# Reading a Nanobody Interface on a DUF192 Domain Protein

The target was a DUF192 domain-containing protein from Syntrophothermus, and the sequence used may be only one domain of it.

Target sequence: MLVINLTRNQVLAERAVYAGTFWSRFRGWMGKKTAEFGEALLLDPCRSVHTFWMRFPIDVVFVSADGLVVHVIEKMEPFRFSPVVRRAKLVIELPPGVVSRTGTRAGDRLMLQNSGGIFL

The binder was a nanobody, a single antibody domain of 121 residues, numbered here sequentially along the chain.

Starting design: QVQLQESGGGLVQAGGSLRLSCAASGRTSSIVLTGWYRQAPGKERELVATILRNGNTYYADSVRGRFTIARDNAKNTVYLQMNSLNPEDTAVYYCNAATLRERGAGTVNYWGQGTQVTVSS

Computed backbone of the complex, before any changes:
Amino acid sequence: MLVINLTRNQVLAERAVYAGTFWSRFRGWMGKKTAEFGEALLLDPCRSVHTFWMRFPIDVVFVSADGLVVHVIEKMEPFRFSPVVRRAKLVIELPPGVVSRTGTRAGDRLMLQNSGGIFL
Amino acid sequence: QVQLQESGGGLVQAGGSLRLSCAASGRTSSIVLTGWYRQAPGKERELVATILRNGNTYYADSVRGRFTIARDNAKNTVYLQMNSLNPEDTAVYYCNAATLRERGAGTVNYWGQGTQVTVSS
Repeated sequence: MLVINLTRNQVLAERAVYAGTFWSRFRGWMGKKTAEFGEALLLDPCRSVHTFWMRFPIDVVFVSADGLVVHVIEKMEPFRFSPVVRRAKLVIELPPGVVSRTGTRAGDRLMLQNSGGIFL
Repeated sequence: QVQLQESGGGLVQAGGSLRLSCAASGRTSSIVLTGWYRQAPGKERELVATILRNGNTYYADSVRGRFTIARDNAKNTVYLQMNSLNPEDTAVYYCNAATLRERGAGTVNYWGQGTQVTVSS
């Protein structure tokens, strides 16, 4: 699954994994040793994340139902809770530095695309 | 390296049509998406339309239903058909092609020089 920042013409991830179940959203990237650029985890529905038992910091992008970035956290350290972002429908977890590298910020428009077409 | 050449801009009356072209040369096989952006005086550059390598398209809300983006792979050219133009569409239109970085997230973006579109009332 591709995650694209249309506003900035940047690809955030090439290999995004969808986590739509309660257990997959809760588990997230817990225990994962590393995350490479090109990877992402899409938590849907989701308005808040945790980093307990994470082994590396992550970038976190909160997205509204219509694909608008509503909040961003860069380099969220392990063993933290995010705020609850009430306007968010889904959350994208990224390797640290992706937000900075792509210039992604609140107000940007995203597109999520899988092999079956546009997801968001 | 990718080079982009825009054409087709100009002056048109409100309600009229224009067709912009973006011809790509160089390492065109590495392009994953091509988009049209526009910038009016005093405003930030905004997305108009984009087309992905797989043919999927996206349009900004302000142009949906009036503009159509299409690609001719044989000519390495992306077109923007602009119908029902109004004065608010007046801007410099830029073509952008994005290529993936070899090692991770993000893209290398290539921009054309821009083409002026002016819509008179």

Every structure and every verdict on binding below is a computational call, resting on how a structure prediction model scored the interface; nothing was measured.

In its modelled pose, the starting design used all three of its loops and part of its framework. From CDR2, Thr50 and Tyr58 packed on the target's Leu6, while Leu52 reached Ile4, Met111 and Gln113. From CDR3, Asn96, Thr107 and Asn109 hydrogen-bonded around the target's Asn9, and Leu100 lay against Val11 and Glu14. Leu33 in CDR1 and Tyr37 in the framework also met Asn9.

## The CDR3 tip and its neighbor in CDR2

Round 1 combined three mutations: Thr50→Leu, Arg101→Thr and Gly104→Arg. Thr50 packed on the target's Leu6. The binder's Arg101 sat near the target's own Arg101, like charge facing like, and Gly104 only grazed Glu14, Phe37 and Gly38. Computationally, the binder carrying all three bound unfavorably compared with the best design so far, which was kept. The model could not place the variant with confidence, so its new contacts are unknown. A long charged chain where glycine had none may have been hard to fit, but the trio cannot be separated.

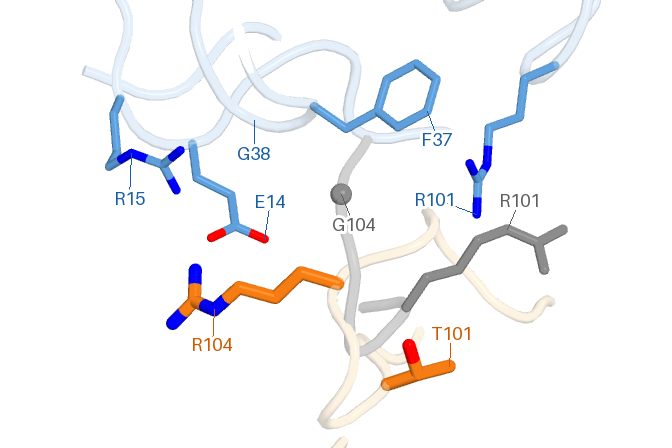
Gly104→Arg and Arg101→Thr laid onto the earlier design's pose, near target residues Glu14, Arg15, Phe37, Gly38 and Arg101; the old side chains are gray, the new ones orange and the target's residues blue. Throughout, dashed lines are the polar contacts of just the one model drawn; the text follows the consensus of the predictions, so the two can differ.

Round 2 brought Asn56→Ser, Arg101→Lys and Thr107→Ser. Asn56 packed on the target's Ile118. Thr107 packed on Gln10 and Val11, and its hydrogen bonds reached Gln10 and the backbone of Asn9. If these three were introduced into the binder, the prediction was that binding would stay about the same, and they were not carried forward. Ser56 kept Ile118, and Lys101 made no steady contact. Ser107 kept its backbone hydrogen bond to Gln10, while its side chain now bonded to the backbone of Val11. Serine retains threonine's hydroxyl, which probably helped position 107 keep its polar role.

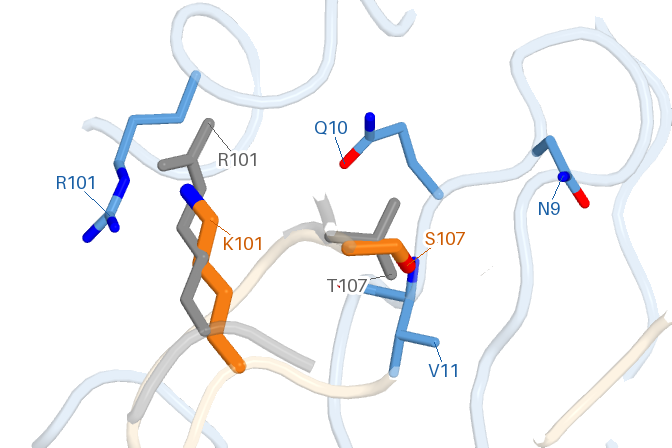
Thr107→Ser and Arg101→Lys, with target residues Asn9, Gln10, Val11 and Arg101.

Round 3 returned to the first round's positions with Thr50→Arg, Arg101→Asn and Gly104→Lys, starting from the same contacts. For this variant, binding was expected to be far weaker than that of the best design so far, which stood unchanged. Again no trustworthy pose emerged. Arginine would put a long, charged chain where Thr50 had met nonpolar Leu6, a plausible cost, though one tangled up with the other two changes.

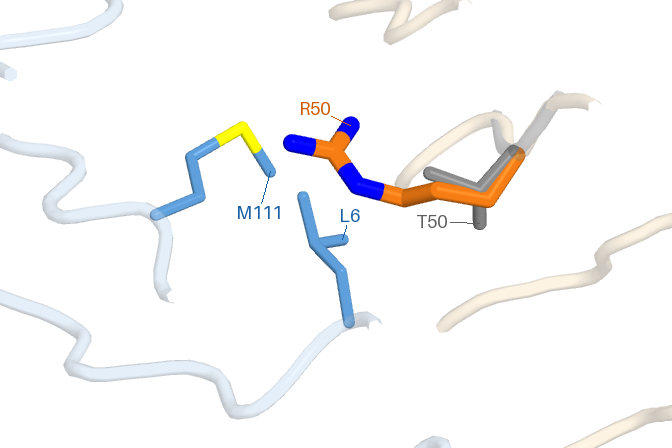
Thr50→Arg laid onto the earlier design's pose, beside target residues Leu6 and Met111.

## The aromatic edge of CDR2

Round 4 tested a single mutation, Tyr58→Trp. Tyr58 lay against the target's Leu6 and Arg109. Computationally, the binder carrying Trp58 bound unfavorably compared with the best design so far, and the tyrosine stayed. Trp58 kept Leu6 but exchanged Arg109 for Met111. Elsewhere, Asn109 of the binder now packed on Asn9, while Asn56 lost Ile118. The larger ring system probably fitted this spot less well than tyrosine.

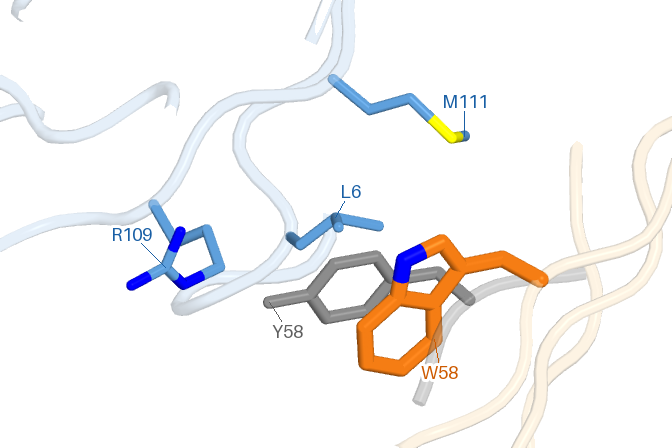
Tyr58→Trp, with target residues Leu6, Arg109 and Met111.

## The far shoulder of CDR3

Round 5 joined Arg53→Ser, Ala105→Pro and Thr107→Ser. Arg53 had no steady contact. Ala105 packed on the target's Phe37 and Val98, and its backbone hydrogen-bonded to the target's Arg101. Thr107 held its place beside Asn9, Gln10 and Val11. If all three were introduced into the binder, binding was predicted to improve, so they were carried forward together. Ser53 still touched nothing steadily. Pro105 packed on Phe37, Val98 and Arg101, without the former hydrogen bond. The side chain of Ser107 bonded to the backbones of Asn9 and Val11, and its own backbone still bonded to Gln10. Proline's larger nonpolar surface may have helped against Phe37 and Val98, but no single change can claim the gain.

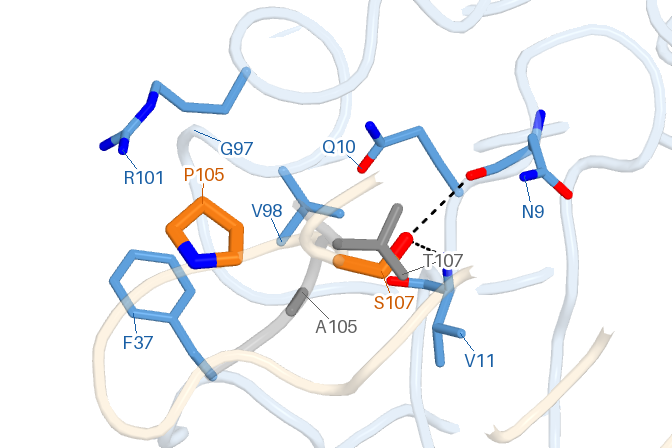
Ala105→Pro and Thr107→Ser, with target residues Asn9, Gln10, Val11, Phe37, Gly97, Val98 and Arg101.

## Around the target's Asn9

Round 6 changed Leu33→Trp, Leu100→Gln and Asn109→Trp. Leu33 packed on the target's Ile4 and Asn9, and Leu100 on Val11 and Glu14. Asn109 packed on Asn9 and hydrogen-bonded to both its side chain and its backbone. For this variant, binding was expected to be far weaker than that of the best design so far, and none of the changes was kept. The complex could not be modelled confidently. Trp109 lacks asparagine's amide, one possible cost among three simultaneous changes.

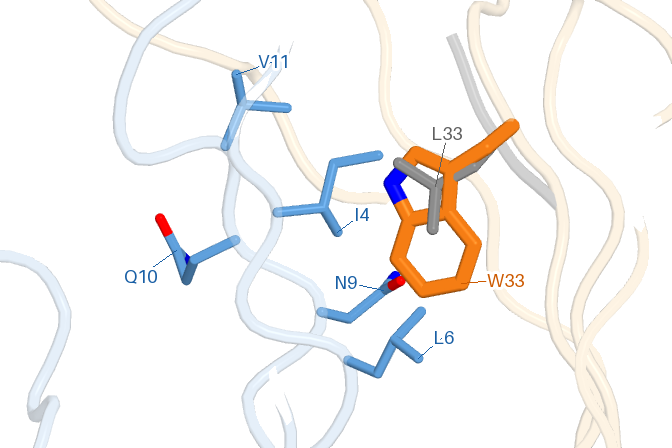
Leu33→Trp laid onto the earlier design's pose, near target residues Ile4, Leu6, Asn9, Gln10 and Val11.

Round 7 changed that last position alone, with Asn109→Pro. The asparagine still had its hydrogen bonds and packing on the target's Asn9. Computationally, the binder carrying Pro109 bound unfavorably compared with the best design so far, and Asn109 was retained. Pro109 only brushed Asn9 and Gln10. Its nonpolar side chain cannot form hydrogen bonds, which likely explains much of the loss.

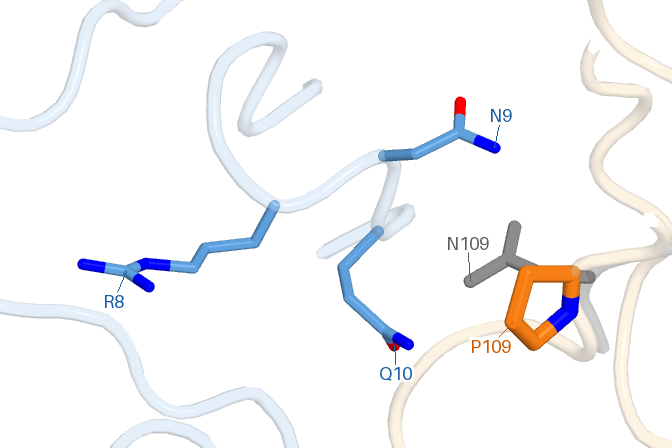
Asn109→Pro, with target residues Arg8, Asn9 and Gln10.

Round 8 made one conservative mutation, Leu100→Ile, where leucine packed on the target's Val11 and Glu14. If it was introduced into the binder, binding was predicted to stay about the same, and leucine remained. Ile100 kept Glu14 but lost its packing on Val11. The two side chains are alike in size and greasiness, which probably accounts for the small difference.

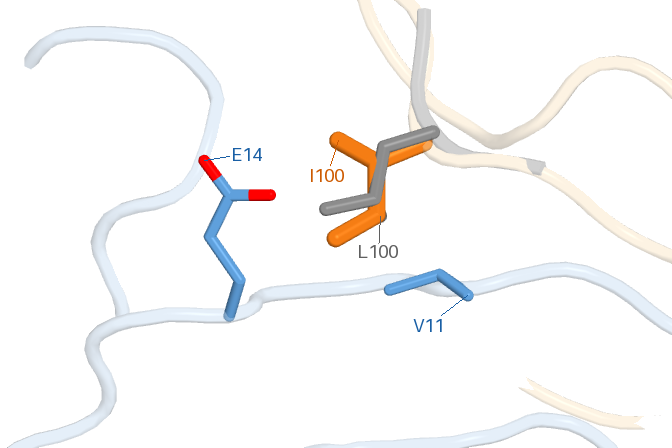
Leu100→Ile, with target residues Val11 and Glu14.

Round 9 combined Leu33→Trp, Leu52→Thr and Pro105→Met. Leu33 packed on the target's Ile4 and Asn9, Leu52 on Ile4, Met111 and Gln113, and Pro105 on Phe37, Val98 and Arg101. For this variant, binding was expected to be on par with that of the best design so far, which was left as it was. The pose shifted. Trp33 added Val11 to its contacts, and Thr52 lost Ile4 but hydrogen-bonded to Gln113. Met105 came only loosely near Glu14 and Arg101. Gains and losses may simply have offset each other.

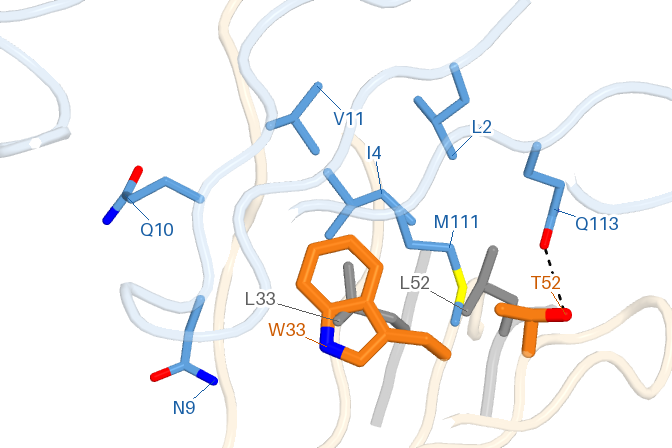
Leu33→Trp and Leu52→Thr, with target residues Leu2, Ile4, Asn9, Gln10, Val11, Met111 and Gln113.

## The base of CDR3

Round 10 made one mutation, Ala98→Val. Ala98 of the binder came only marginally close to the target's Asn9. Computationally, the binder carrying Val98 bound favorably compared with the best design so far, so valine was carried forward. Val98 now packed on Asn9. Ser53 gained a hydrogen bond to Gln113, Asn54 packed on the same residue, and Leu100 reached Leu2. Pro105, however, lost the target's Val98 and Arg101. Valine's larger side chain probably filled space that alanine had left open.

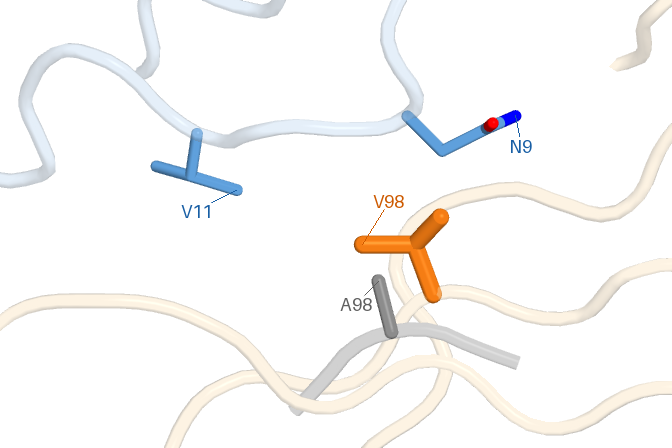
Ala98→Val, with target residues Asn9 and Val11.

## CDR2 and the hydrophobic tip

Round 11 introduced Asn54→Leu, Tyr58→Phe and Leu100→Val. Asn54 packed on the target's Gln113. Tyr58 packed on Leu6 and Arg109 and hydrogen-bonded to Arg109, while Leu100 packed on Leu2, Val11 and Glu14. If the trio was introduced into the binder, binding was predicted to weaken, and all three changes were dropped. Leu54 kept Gln113, and Phe58 kept its packing but not its hydrogen bond. Val100 only skimmed its former partners. The missing tyrosine hydroxyl and the shorter valine are both plausible causes, and neither was isolated.

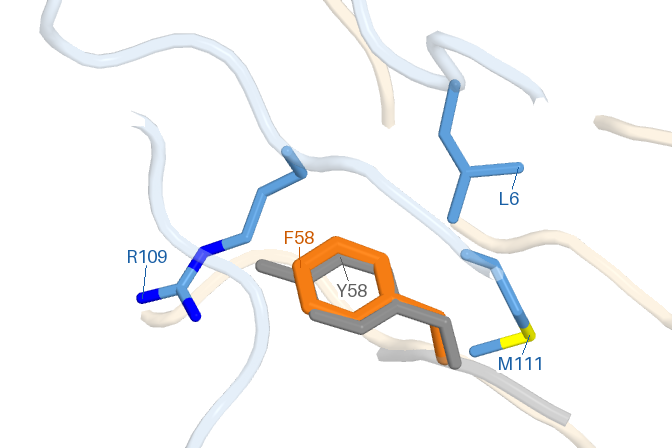
Tyr58→Phe, with target residues Leu6, Arg109 and Met111.

## CDR1 over the target's Ile4

Round 12 brought Leu33→Ala, Thr34→Val and Thr57→Tyr. Leu33 now packed on the target's Ile4 alone, Thr34 had no steady contact, and Thr57 lay at the margin of Met111. For this variant, binding was expected to be stronger than that of the best design so far, and all three changes were carried forward. Yet the contacts thinned: Ala33 scarcely met Ile4, Val34 still met nothing steadily, Tyr57 stayed marginal, and Asn96 lost its hydrogen bond to Asn9. The contacts do not explain the gain.

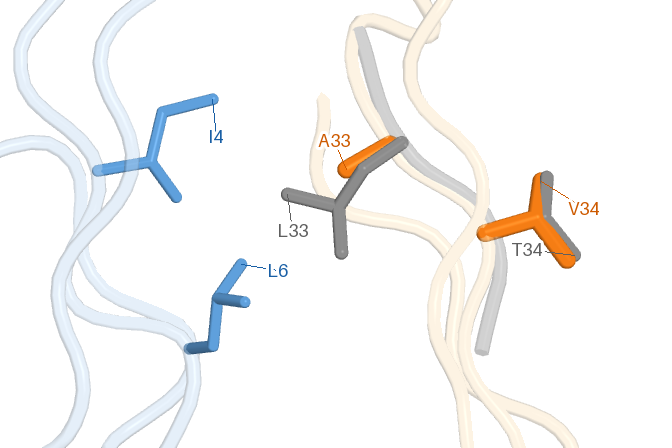
Leu33→Ala and Thr34→Val, with target residues Ile4 and Leu6.

## CDR3 revisited

Round 13 made the single mutation Val98→Leu, where the binder's valine packed on the target's Asn9. Computationally, the binder carrying Leu98 bound comparably to the best design so far, and valine stayed. Leu98 packed on Asn9, Gln10 and Val11. The wider contact brought no predicted advantage, perhaps because valine already supplied enough nonpolar bulk.

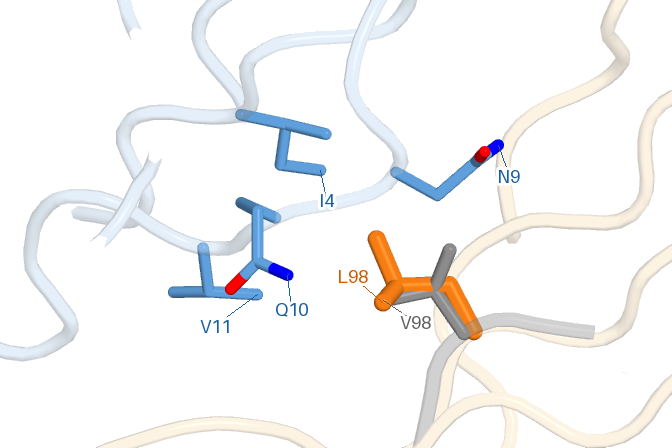
Val98→Leu, with target residues Ile4, Asn9, Gln10 and Val11.

Round 14 replaced Gly106→Val. Gly106 met the target through a backbone hydrogen bond to Glu14. If valine was introduced into the binder, binding was predicted to weaken, and glycine was kept. Val106 packed on the target's Arg101 instead, and the bond to Glu14 disappeared. The added side chain was probably too bulky to preserve that contact.

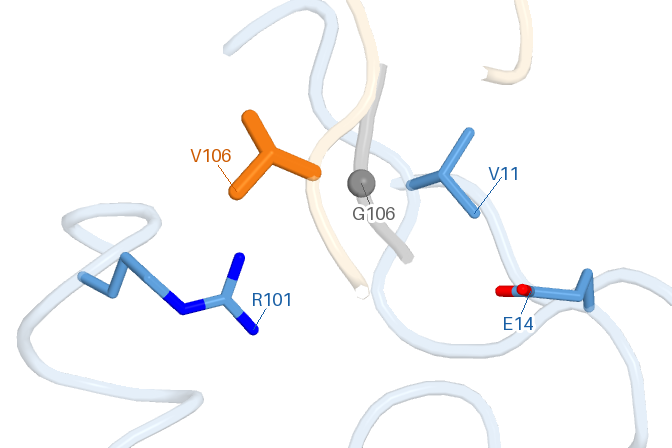
Gly106→Val, with target residues Val11, Glu14 and Arg101.

## CDR1 once more

Round 15 made the single mutation Ala33→Ile, where alanine only skirted the target's Ile4. For this variant, binding was expected to be weaker than that of the best design so far, and alanine stayed. Ile33 did pack on Ile4. Glu44 also gained a salt bridge with the target's Arg105, and Ile51 packed on Phe119, but Ser107 lost its hydrogen bond to the backbone of Val11. That lost bond may have mattered, though the contacts as a whole do not account for the result.

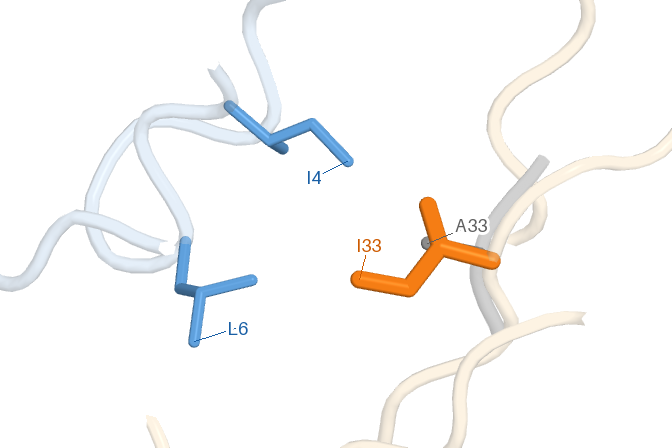
Ala33→Ile, with target residues Ile4 and Leu6.

## Asparagines at both ends of the site

Round 16 joined Asn54→Leu, Asn96→Ser and Asn109→Ile. Asn54 packed on the target's Gln113 and Asn96 on Asn9. Asn109 packed on Asn9 and hydrogen-bonded to its backbone. Computationally, the binder carrying the three bound unfavorably compared with the best design so far, and none was adopted. Leu54 spread over Gln113, Asn114 and Gly117, with a backbone hydrogen bond to Gln113, and Ser96 hydrogen-bonded to Asn9. Ile109 merely grazed Asn9. Isoleucine cannot replace asparagine's hydrogen bond, a likely cost, but not one separable from the other changes.

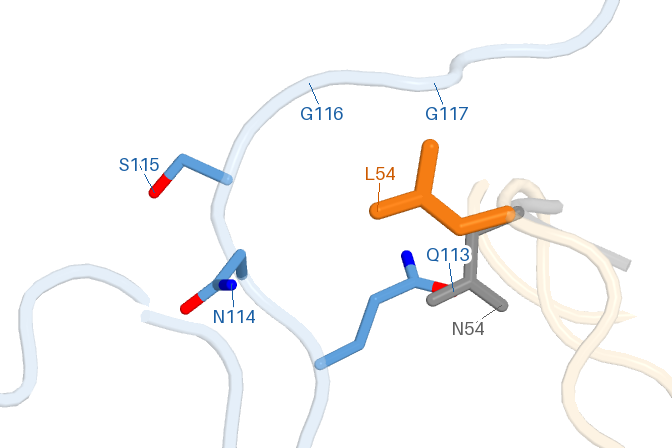
Asn54→Leu, with target residues Gln113, Asn114, Ser115, Gly116 and Gly117.

## The final interface

The overall best was the design reached in round 12. It differed from the start by Leu33→Ala, Thr34→Val, Arg53→Ser, Thr57→Tyr, Ala98→Val, Ala105→Pro and Thr107→Ser. Its binding was predicted to be far stronger than the starting design's, with a confidently modelled interface.

Final design: QVQLQESGGGLVQAGGSLRLSCAASGRTSSIVAVGWYRQAPGKERELVATILSNGNYYYADSVRGRFTIARDNAKNTVYLQMNSLNPEDTAVYYCNAVTLRERGPGSVNYWGQGTQVTVSS

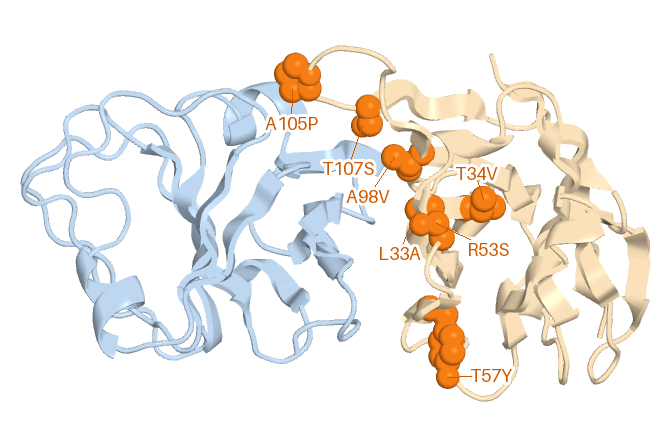
The whole final complex, with the target in pale blue, the binder in pale orange and the side chains that differ from the start as orange spheres.

## What this target wants from a binder

The predictions favor a polar anchor at the target's Asn9. Asparagine at binder position 109 is the clearest case: proline alone weakened predicted binding, and tryptophan and isoleucine appeared only in losing groups. Serine at 107 suits the neighboring strand, where its hydroxyl can reach target backbone, though it was never tested alone.

Around that anchor, the predictions favor modest nonpolar side chains. Valine at 98 outdid alanine, and leucine merely matched it. At 100, leucine and isoleucine were comparable, while valine and glutamine appeared only in losing groups. Proline at 105 came in with a winning group, so its own share is uncertain.

Tyrosine at 58 is favored for Leu6 and Arg109: tryptophan alone did worse, and phenylalanine fell within a losing trio. Asparagine at 54 is the safer choice near Gln113, since leucine lost in two different groups. At 33, alanine arrived with a gain that was not isolated, and isoleucine then did worse alone, so contact with Ile4 is a poor guide by itself.

The predictions advise against adding a side chain at Gly106. They also give reason for caution with long, charged residues at 50 and 104, although those were tried only in combination.